The chemical problem at this site on a bacterial N6-adenine methyltransferase was how to grip a largely polar stretch of loops. Its amides and charges are comfortable in water, so a binder has to repay the cost of covering them.

Target: MQENHKNEQYFFNEKSQKELTGFLGNFNSICCLCTPSLGTHLESAKNNFTILDIDKRFENSKYFKFYDINKPRWLDHTFEVIICDPPFFNISLSTLFKAIRQLSHNNFEQKVMISYLSRRSNNIVNTFSKFNLNQSGYFPTYKTVQNCEKNDIEFFSNFKVNINQKD

Starting nanobody: QVQLQESGGGLVQAGGSLRLSCAASGRTDILTVMAWFRQTPGKEREFVAAISLNDGETLYADSVKGRLTISRGNAKNTVSLQMNVLKPDDTAVYYCAALRKGDPSEYAYWGQGTQVTVSS

Predicted structure:
């Protein structure tokens, strides 16, 4: 599956996919918002998850639901964890907040993991203050994005993210 | 450890109104959201409305927006559902449900339901 860089779609590399799927295996229900490639790797290990994305190339998964984050909606159920790798240059944090709030049914105890630019931590912490997000210390890596000091991506979360990054 | 009790259901003509009430008792300090669901025979239960017990924010299904209003009642740990301009399609068993602190993955507490019947 090719990445669509015009839509800011970048996939985690195999190391980070293994780290994330191993960690997420501890939860019974998972929503993969804007991270359909990770969601398809979870599909082999879990029966209770949902993949929300606009990329219809993933619609072969029975867990896929077309979801446009610019037109947020609720579902008839909630999730133990929502994990999101958003197109944060194309989508404002306030738009993302509205989507996640509706997916949680307005429950700010909802466990949330969102990848974002580490250097912009104040922006995401402030926008998601009702969820109490903070830096998690976990830095995922991607297939094709080259690292530089300004491009460090970190997961922000409101619960403990225990991922061993040693091999 | 938490009990939810619905009241206010009944029979009403199309275009009429009903007010449902749900009272929570027991360890209600652990609740974060109270919500209404509905179910018709042979169909899956569907979400209707929710209210956050922390900040009062509401969320509605599109099918009921503008006609149904969820609010906190005057009594402690009570929510209500004001139902206006009722249609035969609103006929269902209405369930009160609640989310708890520390486990957002599913509604942990459910009432036994109250029947709403809208005649044409």
């Amino acid at each position: 599956m090719q990445e669509n860089h015009k839509n800011e779609q970048y996939f985690f590399n195999e190391k980070s996919q293994k780290e994330l799927t191993g960690f997420l295996g501890n939860f019974n229900s998972i929503c993969c918002l804007c991270t359909p490639s990770l969601g398809t790797h979870l599909e082999s290990a879990k029966n209770n998850f949902t993949i929300l994305d606009i990329d219809k190339r993933f619609e072969n998964s029975k867990y896929f639901k077309f979801y446009d984050i610019n037109k947020p909606r609720w579902l008839d159920h909630t999730f133990e964890v929502i994990i999101c790798d958003p197109p944060f240059f194309n989508i404002s944090l306030s738009t993302l907040f509205k989507a996640i709030r509706q997916l949680s049914h307005n429950n700010f105890e909802q466990k949330v993991m969102i990848s974002y630019l580490s250097r912009r931590s104040n922006n995401i912490v402030n926008t998601f203050s009702k969820f109490n997000l903070n830096q998690s210390g976990y830095f995922p890596t991607y297939k094709t994005v080259q690292n530089c000091e300004k491009n460090d991506i970190e997961f922000f979360s409101n619960f403990k993210v225990n991922i061993n990054q040693k091999d | 450890q938490v009990q939810l009790q619905e009241s206010g259901g009944g029979l009403v003509q199309a275009g009429g109104s009903l007010r449902l009430s749900c009272a929570a008792s027991g360890r209600t300090d652990i609740l974060t959201v109270m919500a209404w669901f509905r179910q018709t025979p042979g169909k899956e239960r569907e979400f209707v409305a929710a209210i956050s017990l922390n900040d009062g924010e509401t969320l509605y299904a599109d099918s009921v927006k503008g006609r149904l209003t969820i609010s906190r009642g005057n009594a402690k740990n009570t929510v209500s559902l004001q139902m206006n301009v009722l249609k035969p399609d609103d006929t269902a068993v209405y369930y009160c449900a609640a989310l708890r602190k520390g486990d957002p993955s599913e509604y942990a507490y459910w009432g036994q339901g109250t029947q709403v019947t809208v005649s044409s």

Numbering runs sequentially along each chain, without an antibody scheme. All structures and effects below are unverified predictions from a structural model.

At the start, the binder's framework lay against target Trp74, CDR1 touched target Asn107, CDR2 met target Asn106 and Lys130, and CDR3 reached target Thr78, His105 and Glu109.

## Mutant 1: CDR1

For p.Val33Ile, the prediction was much worse binding than the starting design's. Binder Val33 had packed against target Asn107, but the mutant could not be placed reliably. Isoleucine adds only one carbon, which suggests a tight space.

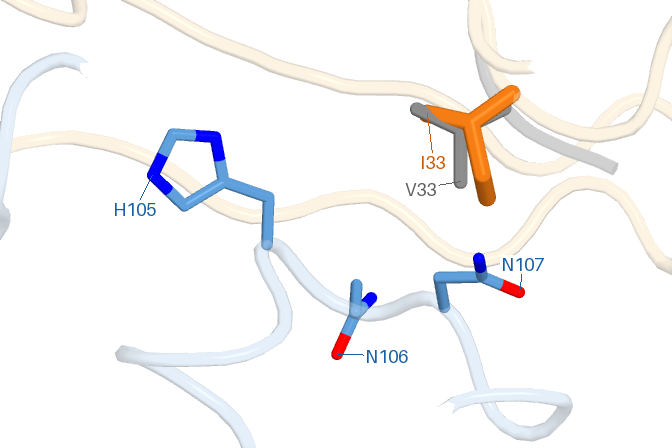
p.Val33Ile near target His105, Asn106 and Asn107, with the old side chain gray, the new one orange and target residues blue. Here and below, any dashes link polar atoms that lie close in one sampled model; the text follows the consensus of the predictions, so the two can differ.

## Mutant 2: CDR2

The computed consequence of p.Ser52Leu was a large loss in complex formation. Binder Ser52 had only grazed target Asn106, and leucine gave no dependable binding mode. A bulky hydrocarbon probably suited this polar spot poorly.

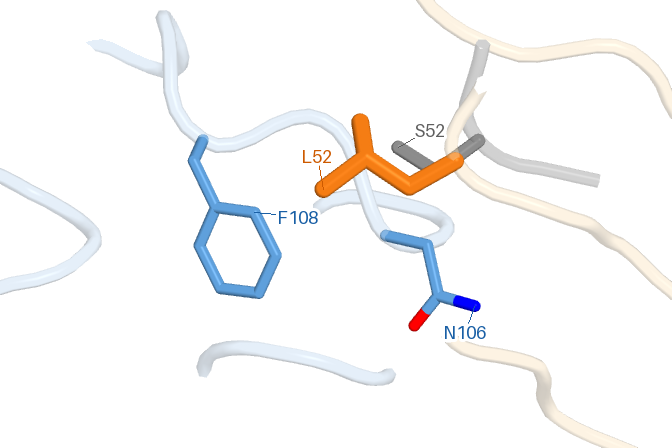
p.Ser52Leu beside target Asn106 and Phe108.

## Mutant 3: CDR3

For p.Lys101Arg/p.Ser105Gly, expected binding was stronger than the starting design's, making it the current lead. Binder Arg101 packed against target Glu109 as lysine had. Binder Gly105 kept the backbone hydrogen bond to target Thr78 but gave up serine's packing on target Glu80. Arginine's broad charged tip may suit the carboxylate, but this pair could not apportion the credit.

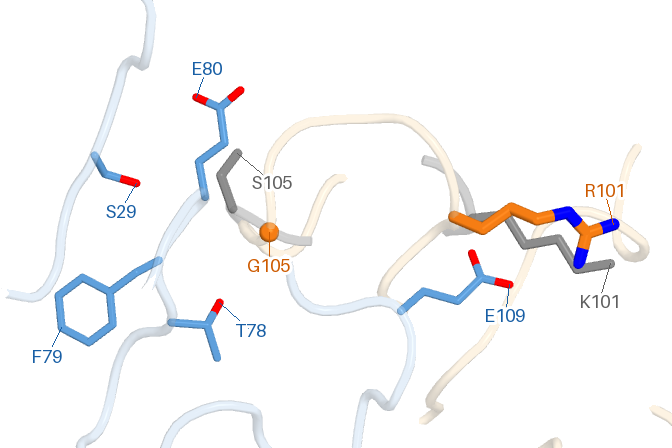
p.Lys101Arg/p.Ser105Gly with target Thr78, Glu80 and Glu109.

## Mutant 4: CDR2 and CDR3

p.Ala50Gln/p.Arg101His made predicted binding far weaker than the current lead's, with no trustworthy pose. Binder Ala50 had sat just within reach of target His105 and Asn106, where glutamine might be crowded. At binder position 101, histidine is shorter and mostly neutral, perhaps a poorer partner for target Glu109. Either could have been responsible.

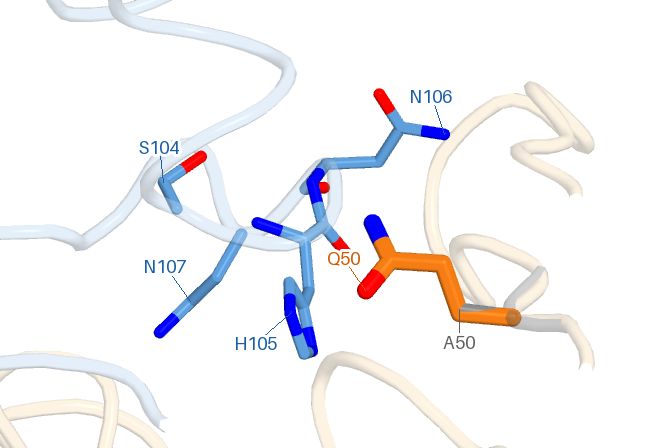
p.Ala50Gln overlaid on the earlier design's pose, near target His105 and Asn106.

## Mutant 5: CDR3

With p.Gly105Arg/p.Tyr107Ser, modelled binding strength shrank sharply, and the docking became uncertain. Binder Tyr107 had both packed against and hydrogen-bonded to target His105, a double job serine is probably too short for. Arginine also added bulk where binder Gly105 had bonded to target Thr78, so the cause stayed ambiguous.

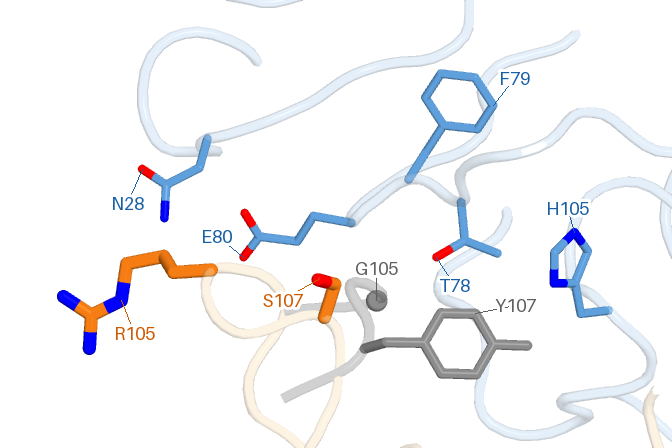
p.Gly105Arg/p.Tyr107Ser overlaid on the earlier design's pose, near target Thr78, Glu80 and His105.

## Mutant 6: CDR3

With p.Leu99Ile, predicted binding improved, and the mutation was kept. Binder Leu99 had packed against target Asn107, whereas isoleucine merely brushed it and target Thr78. However, binder Glu106 gained a backbone hydrogen bond to that threonine. Branching nearer the backbone may have settled the loop differently.

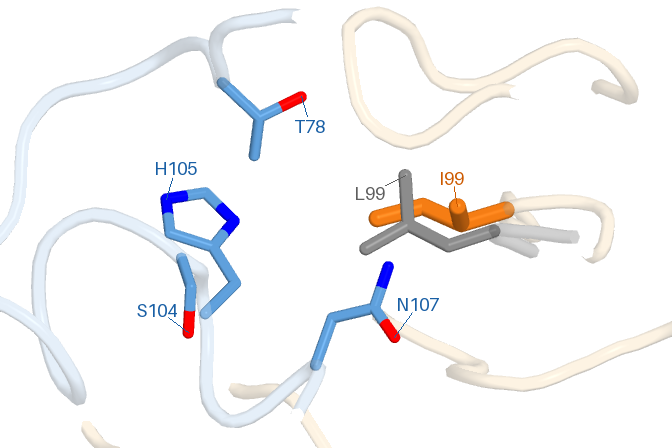
p.Leu99Ile near target Thr78 and Asn107.

## Mutant 7: CDR2

p.Ser52Asn brought a computed gain in complex formation and became the current lead. Where serine had hardly touched, binder Asn52 hydrogen-bonded to the backbone of target Asn106. The amide apparently supplied both reach and polarity.

Elsewhere, binder Gly102 gained a backbone bond to target Glu109. Binder Thr32 lost its bond to target Asn107, and binder Pro104 let go of target Thr78 and Gln110.

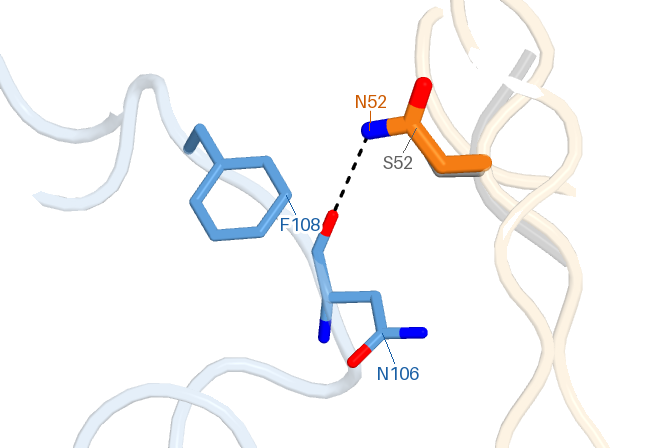
p.Ser52Asn beside target Asn106 and Phe108.

## Mutant 8: CDR1 and CDR2

For p.Val33Phe/p.Asp55Val, expected binding was far below the current lead's, and no convincing complex emerged. Phenylalanine enlarged binder position 33, by target Asn107, where even isoleucine had fared badly. Valine removed the charge behind binder Asp55's salt bridge to target Lys130. Their separate costs remained unknown.

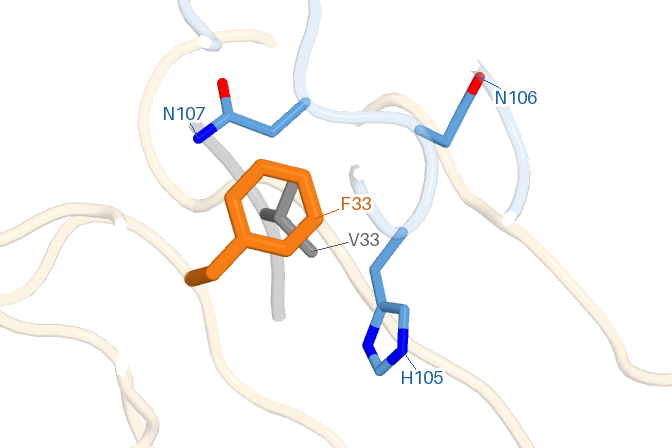
p.Val33Phe near target His105, Asn106 and Asn107.

## Mutant 9: CDR1

p.Thr32Asn made essentially no difference to predicted binding and was not kept. Binder Asn32 hydrogen-bonded to target Asn107, which threonine by then scarcely reached. The new bond may only have replaced one to water.

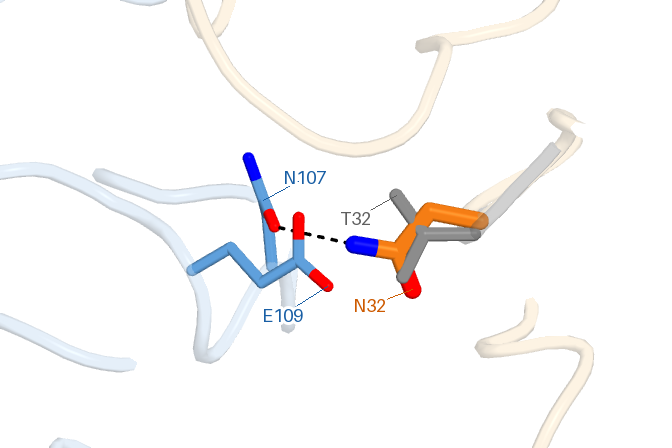
p.Thr32Asn with target Asn107 and Glu109.

## Mutant 10: CDR2

With p.Glu57Ser, modelled binding strength grew, giving a new current lead. Binder Glu57 had bonded to target Asn106 through its backbone, while serine used its side chain. A short hydroxyl plausibly fitted that amide better than a long, flexible carboxylate.

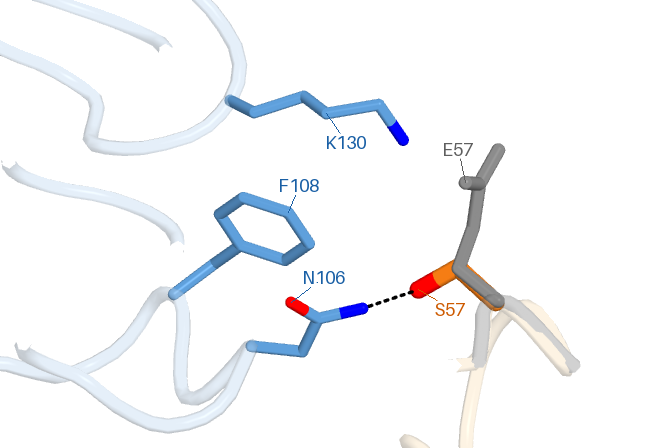
p.Glu57Ser near target Asn106, Phe108 and Lys130.

## Mutant 11: CDR3

Under p.Asp103Thr, predicted binding held, and the current lead stayed. Neither residue at binder position 103 made lasting contact with the target, so the charge seemed dispensable.

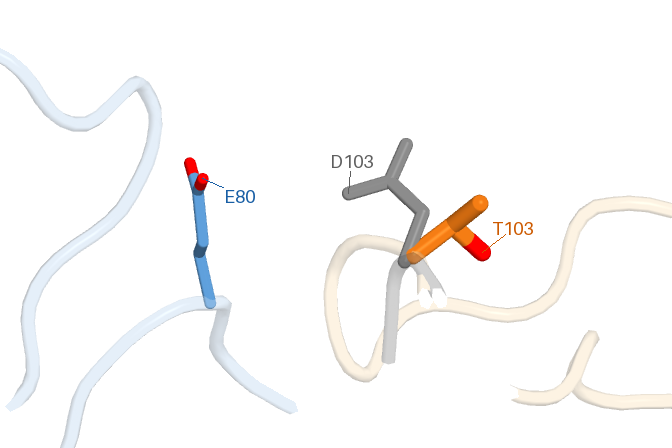
p.Asp103Thr with target Glu80.

## Mutant 12: CDR3

The computed consequence of p.Gly105Ser was no real difference, so glycine stayed. Binder Ser105 traded the backbone bond to target Thr78 for glancing contacts around target Glu80 and Gln110. This reversal hinted that Arg101 had driven the earlier paired gain, although the background had since changed.

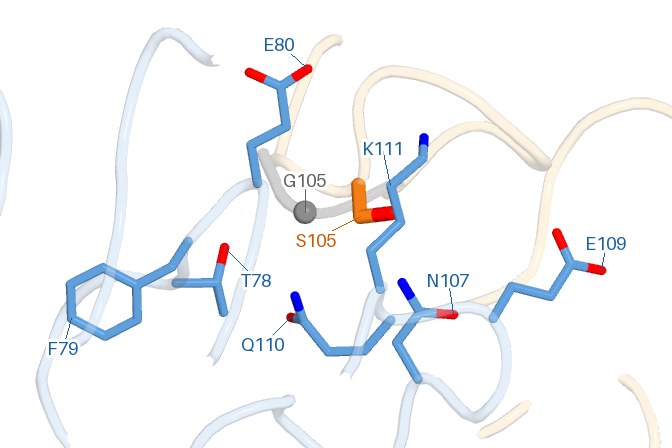
p.Gly105Ser among target Thr78, Glu80 and Gln110.

## Mutant 13: CDR3

For p.Arg101Asn/p.Gly105Val, expected binding was much weaker than the current lead's. Binder Arg101 had by now been salt-bridging as well as packing against target Glu109, which the short, neutral asparagine hardly reached. Binder Val105 retained the backbone bond to target Thr78, and binder Asp103 gained a salt bridge to target Lys111. Losing arginine looked the likelier cause, though valine's bulk could have contributed.

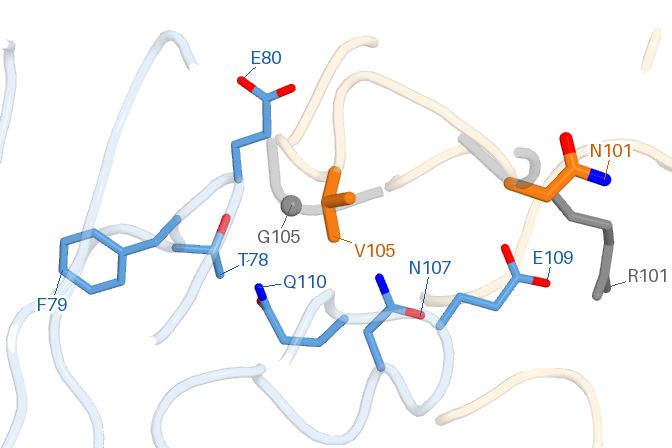
p.Arg101Asn/p.Gly105Val with target Thr78, Glu80 and Glu109.

## Mutant 14: CDR2

p.Asn52Tyr made predicted binding far weaker and left the pose in doubt. It removed the binder amide that had bonded to the backbone of target Asn106. Together with the leucine result, this suggested too little room for large side chains.

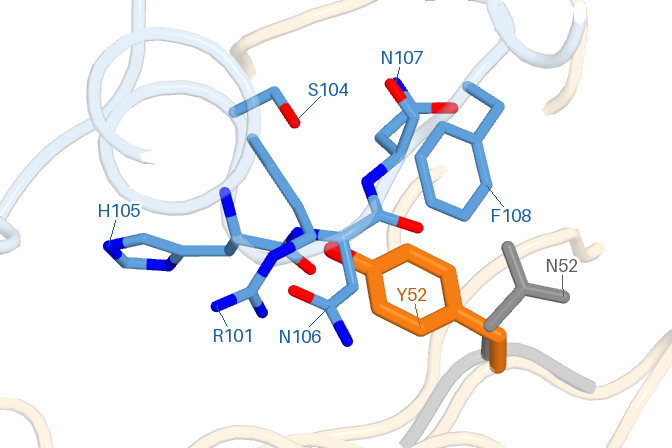
p.Asn52Tyr overlaid on the earlier design's pose, near target His105, Asn106 and Phe108.

## Mutant 15: CDR3

With p.Gly105Ala, modelled binding strength persisted, and the current lead stood. Binder Ala105 preserved glycine's backbone bond to target Thr78, so a methyl group apparently fitted without adding anything.

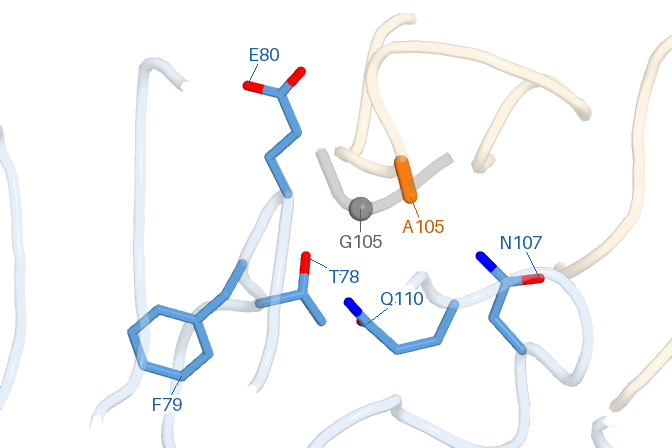
p.Gly105Ala near target Thr78, Phe79 and Glu80.

## Mutant 16: CDR3

For p.Asp103Leu, predicted binding held level, and aspartate was retained. Binder Leu103 likewise found no steady partner, but other bonds shuffled. Target Thr78 swapped binder Gly105 for Pro104 and Glu106, and binder Thr32 regained target Asn107. Binder Gly102 released target Glu109, and binder Glu106 released target Ser29. These changes seemingly cancelled out.

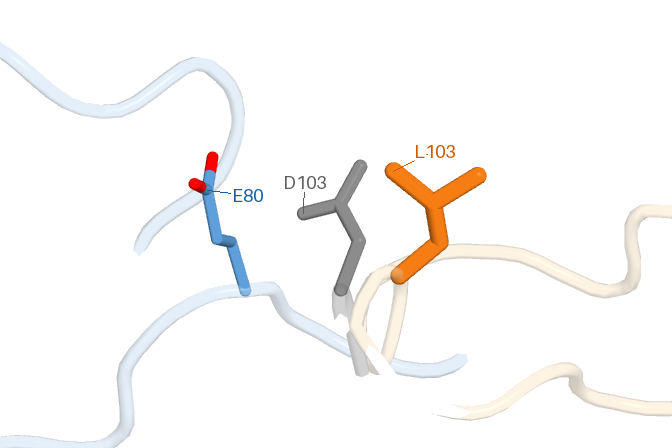
p.Asp103Leu with target Glu80.

## Mutant 17: CDR3

p.Gly102Glu left computed complex formation about the same and was not carried forward. Binder Glu102 only skimmed target Lys111, giving up glycine's backbone bond to target Glu109. Binder Ile99's packing on target Asn107 and binder Glu106's bond to target Ser29 also went. In apparent compensation, binder Thr32, Phe47 and Pro104 gained contacts with target Asn107, Asp76 and Thr78, respectively.

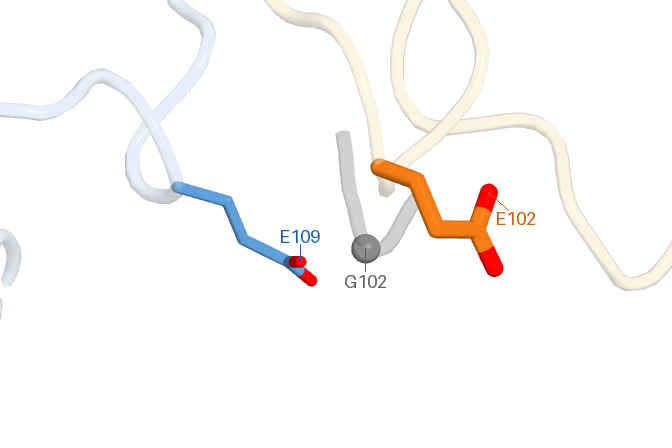
p.Gly102Glu beside target Glu109.

## Mutant 18: CDR1 and CDR3

For p.Thr32Arg/p.Glu106Leu, expected binding was on par with the current lead's, which stayed. Unlike the barely engaged threonine, binder Arg32 packed against and salt-bridged target Glu109, but binder Arg101 lost its own bridge there. Binder Leu106 exchanged a hydrogen bond to target Ser29 for packing on target Thr78 and Phe79. Both looked like trades rather than additions.

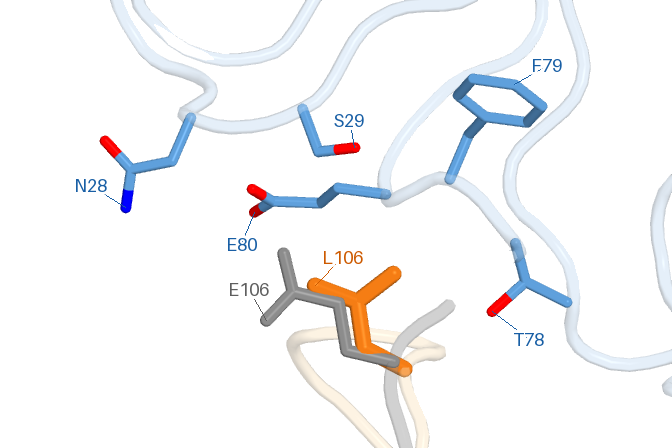
p.Glu106Leu near target Ser29, Thr78 and Phe79.

## The resulting design

The best design was mutant 10, carrying p.Ser52Asn/p.Glu57Ser/p.Leu99Ile/p.Lys101Arg/p.Ser105Gly. Its predicted binding was far better than the start's, with a confidently modelled interface.

Final nanobody: QVQLQESGGGLVQAGGSLRLSCAASGRTDILTVMAWFRQTPGKEREFVAAINLNDGSTLYADSVKGRLTISRGNAKNTVSLQMNVLKPDDTAVYYCAAIRRGDPGEYAYWGQGTQVTVSS

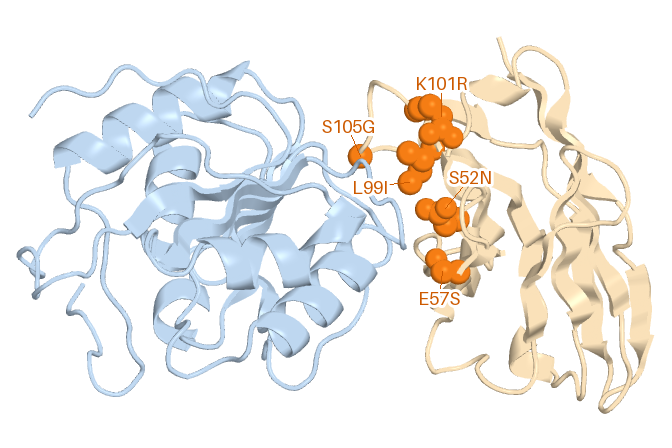
The whole final complex, with the target pale blue, the binder pale orange and side chains differing from the start as orange spheres.

The predictions favored compact polar residues facing target Asn106: binder Asn52 for its backbone and Ser57 alongside. Against target Asn107, they favored binder Val33 and Ile99, both short, branched hydrocarbons. Target Glu109 seemed best served by a long positive side chain, binder Arg101, while glycine, alanine or serine all worked at binder position 105 near target Thr78.

Other contacts persisted from the start but were never tested alone. Binder Tyr107 met target His105, binder Asp55 paired with target Lys130, and framework Phe47, Leu59 and Ala61 packed across target Trp74, Gln102 and His105.

The models argued against enlarging binder position 33 or putting leucine or tyrosine at 52. Less certainly, they argued against replacing Arg101, Tyr107 or Asp55, or adding bulk at 50 or 105. Binder positions 32, 102, 103 and 106 tolerated the substitutions tried, but offered no predicted gain.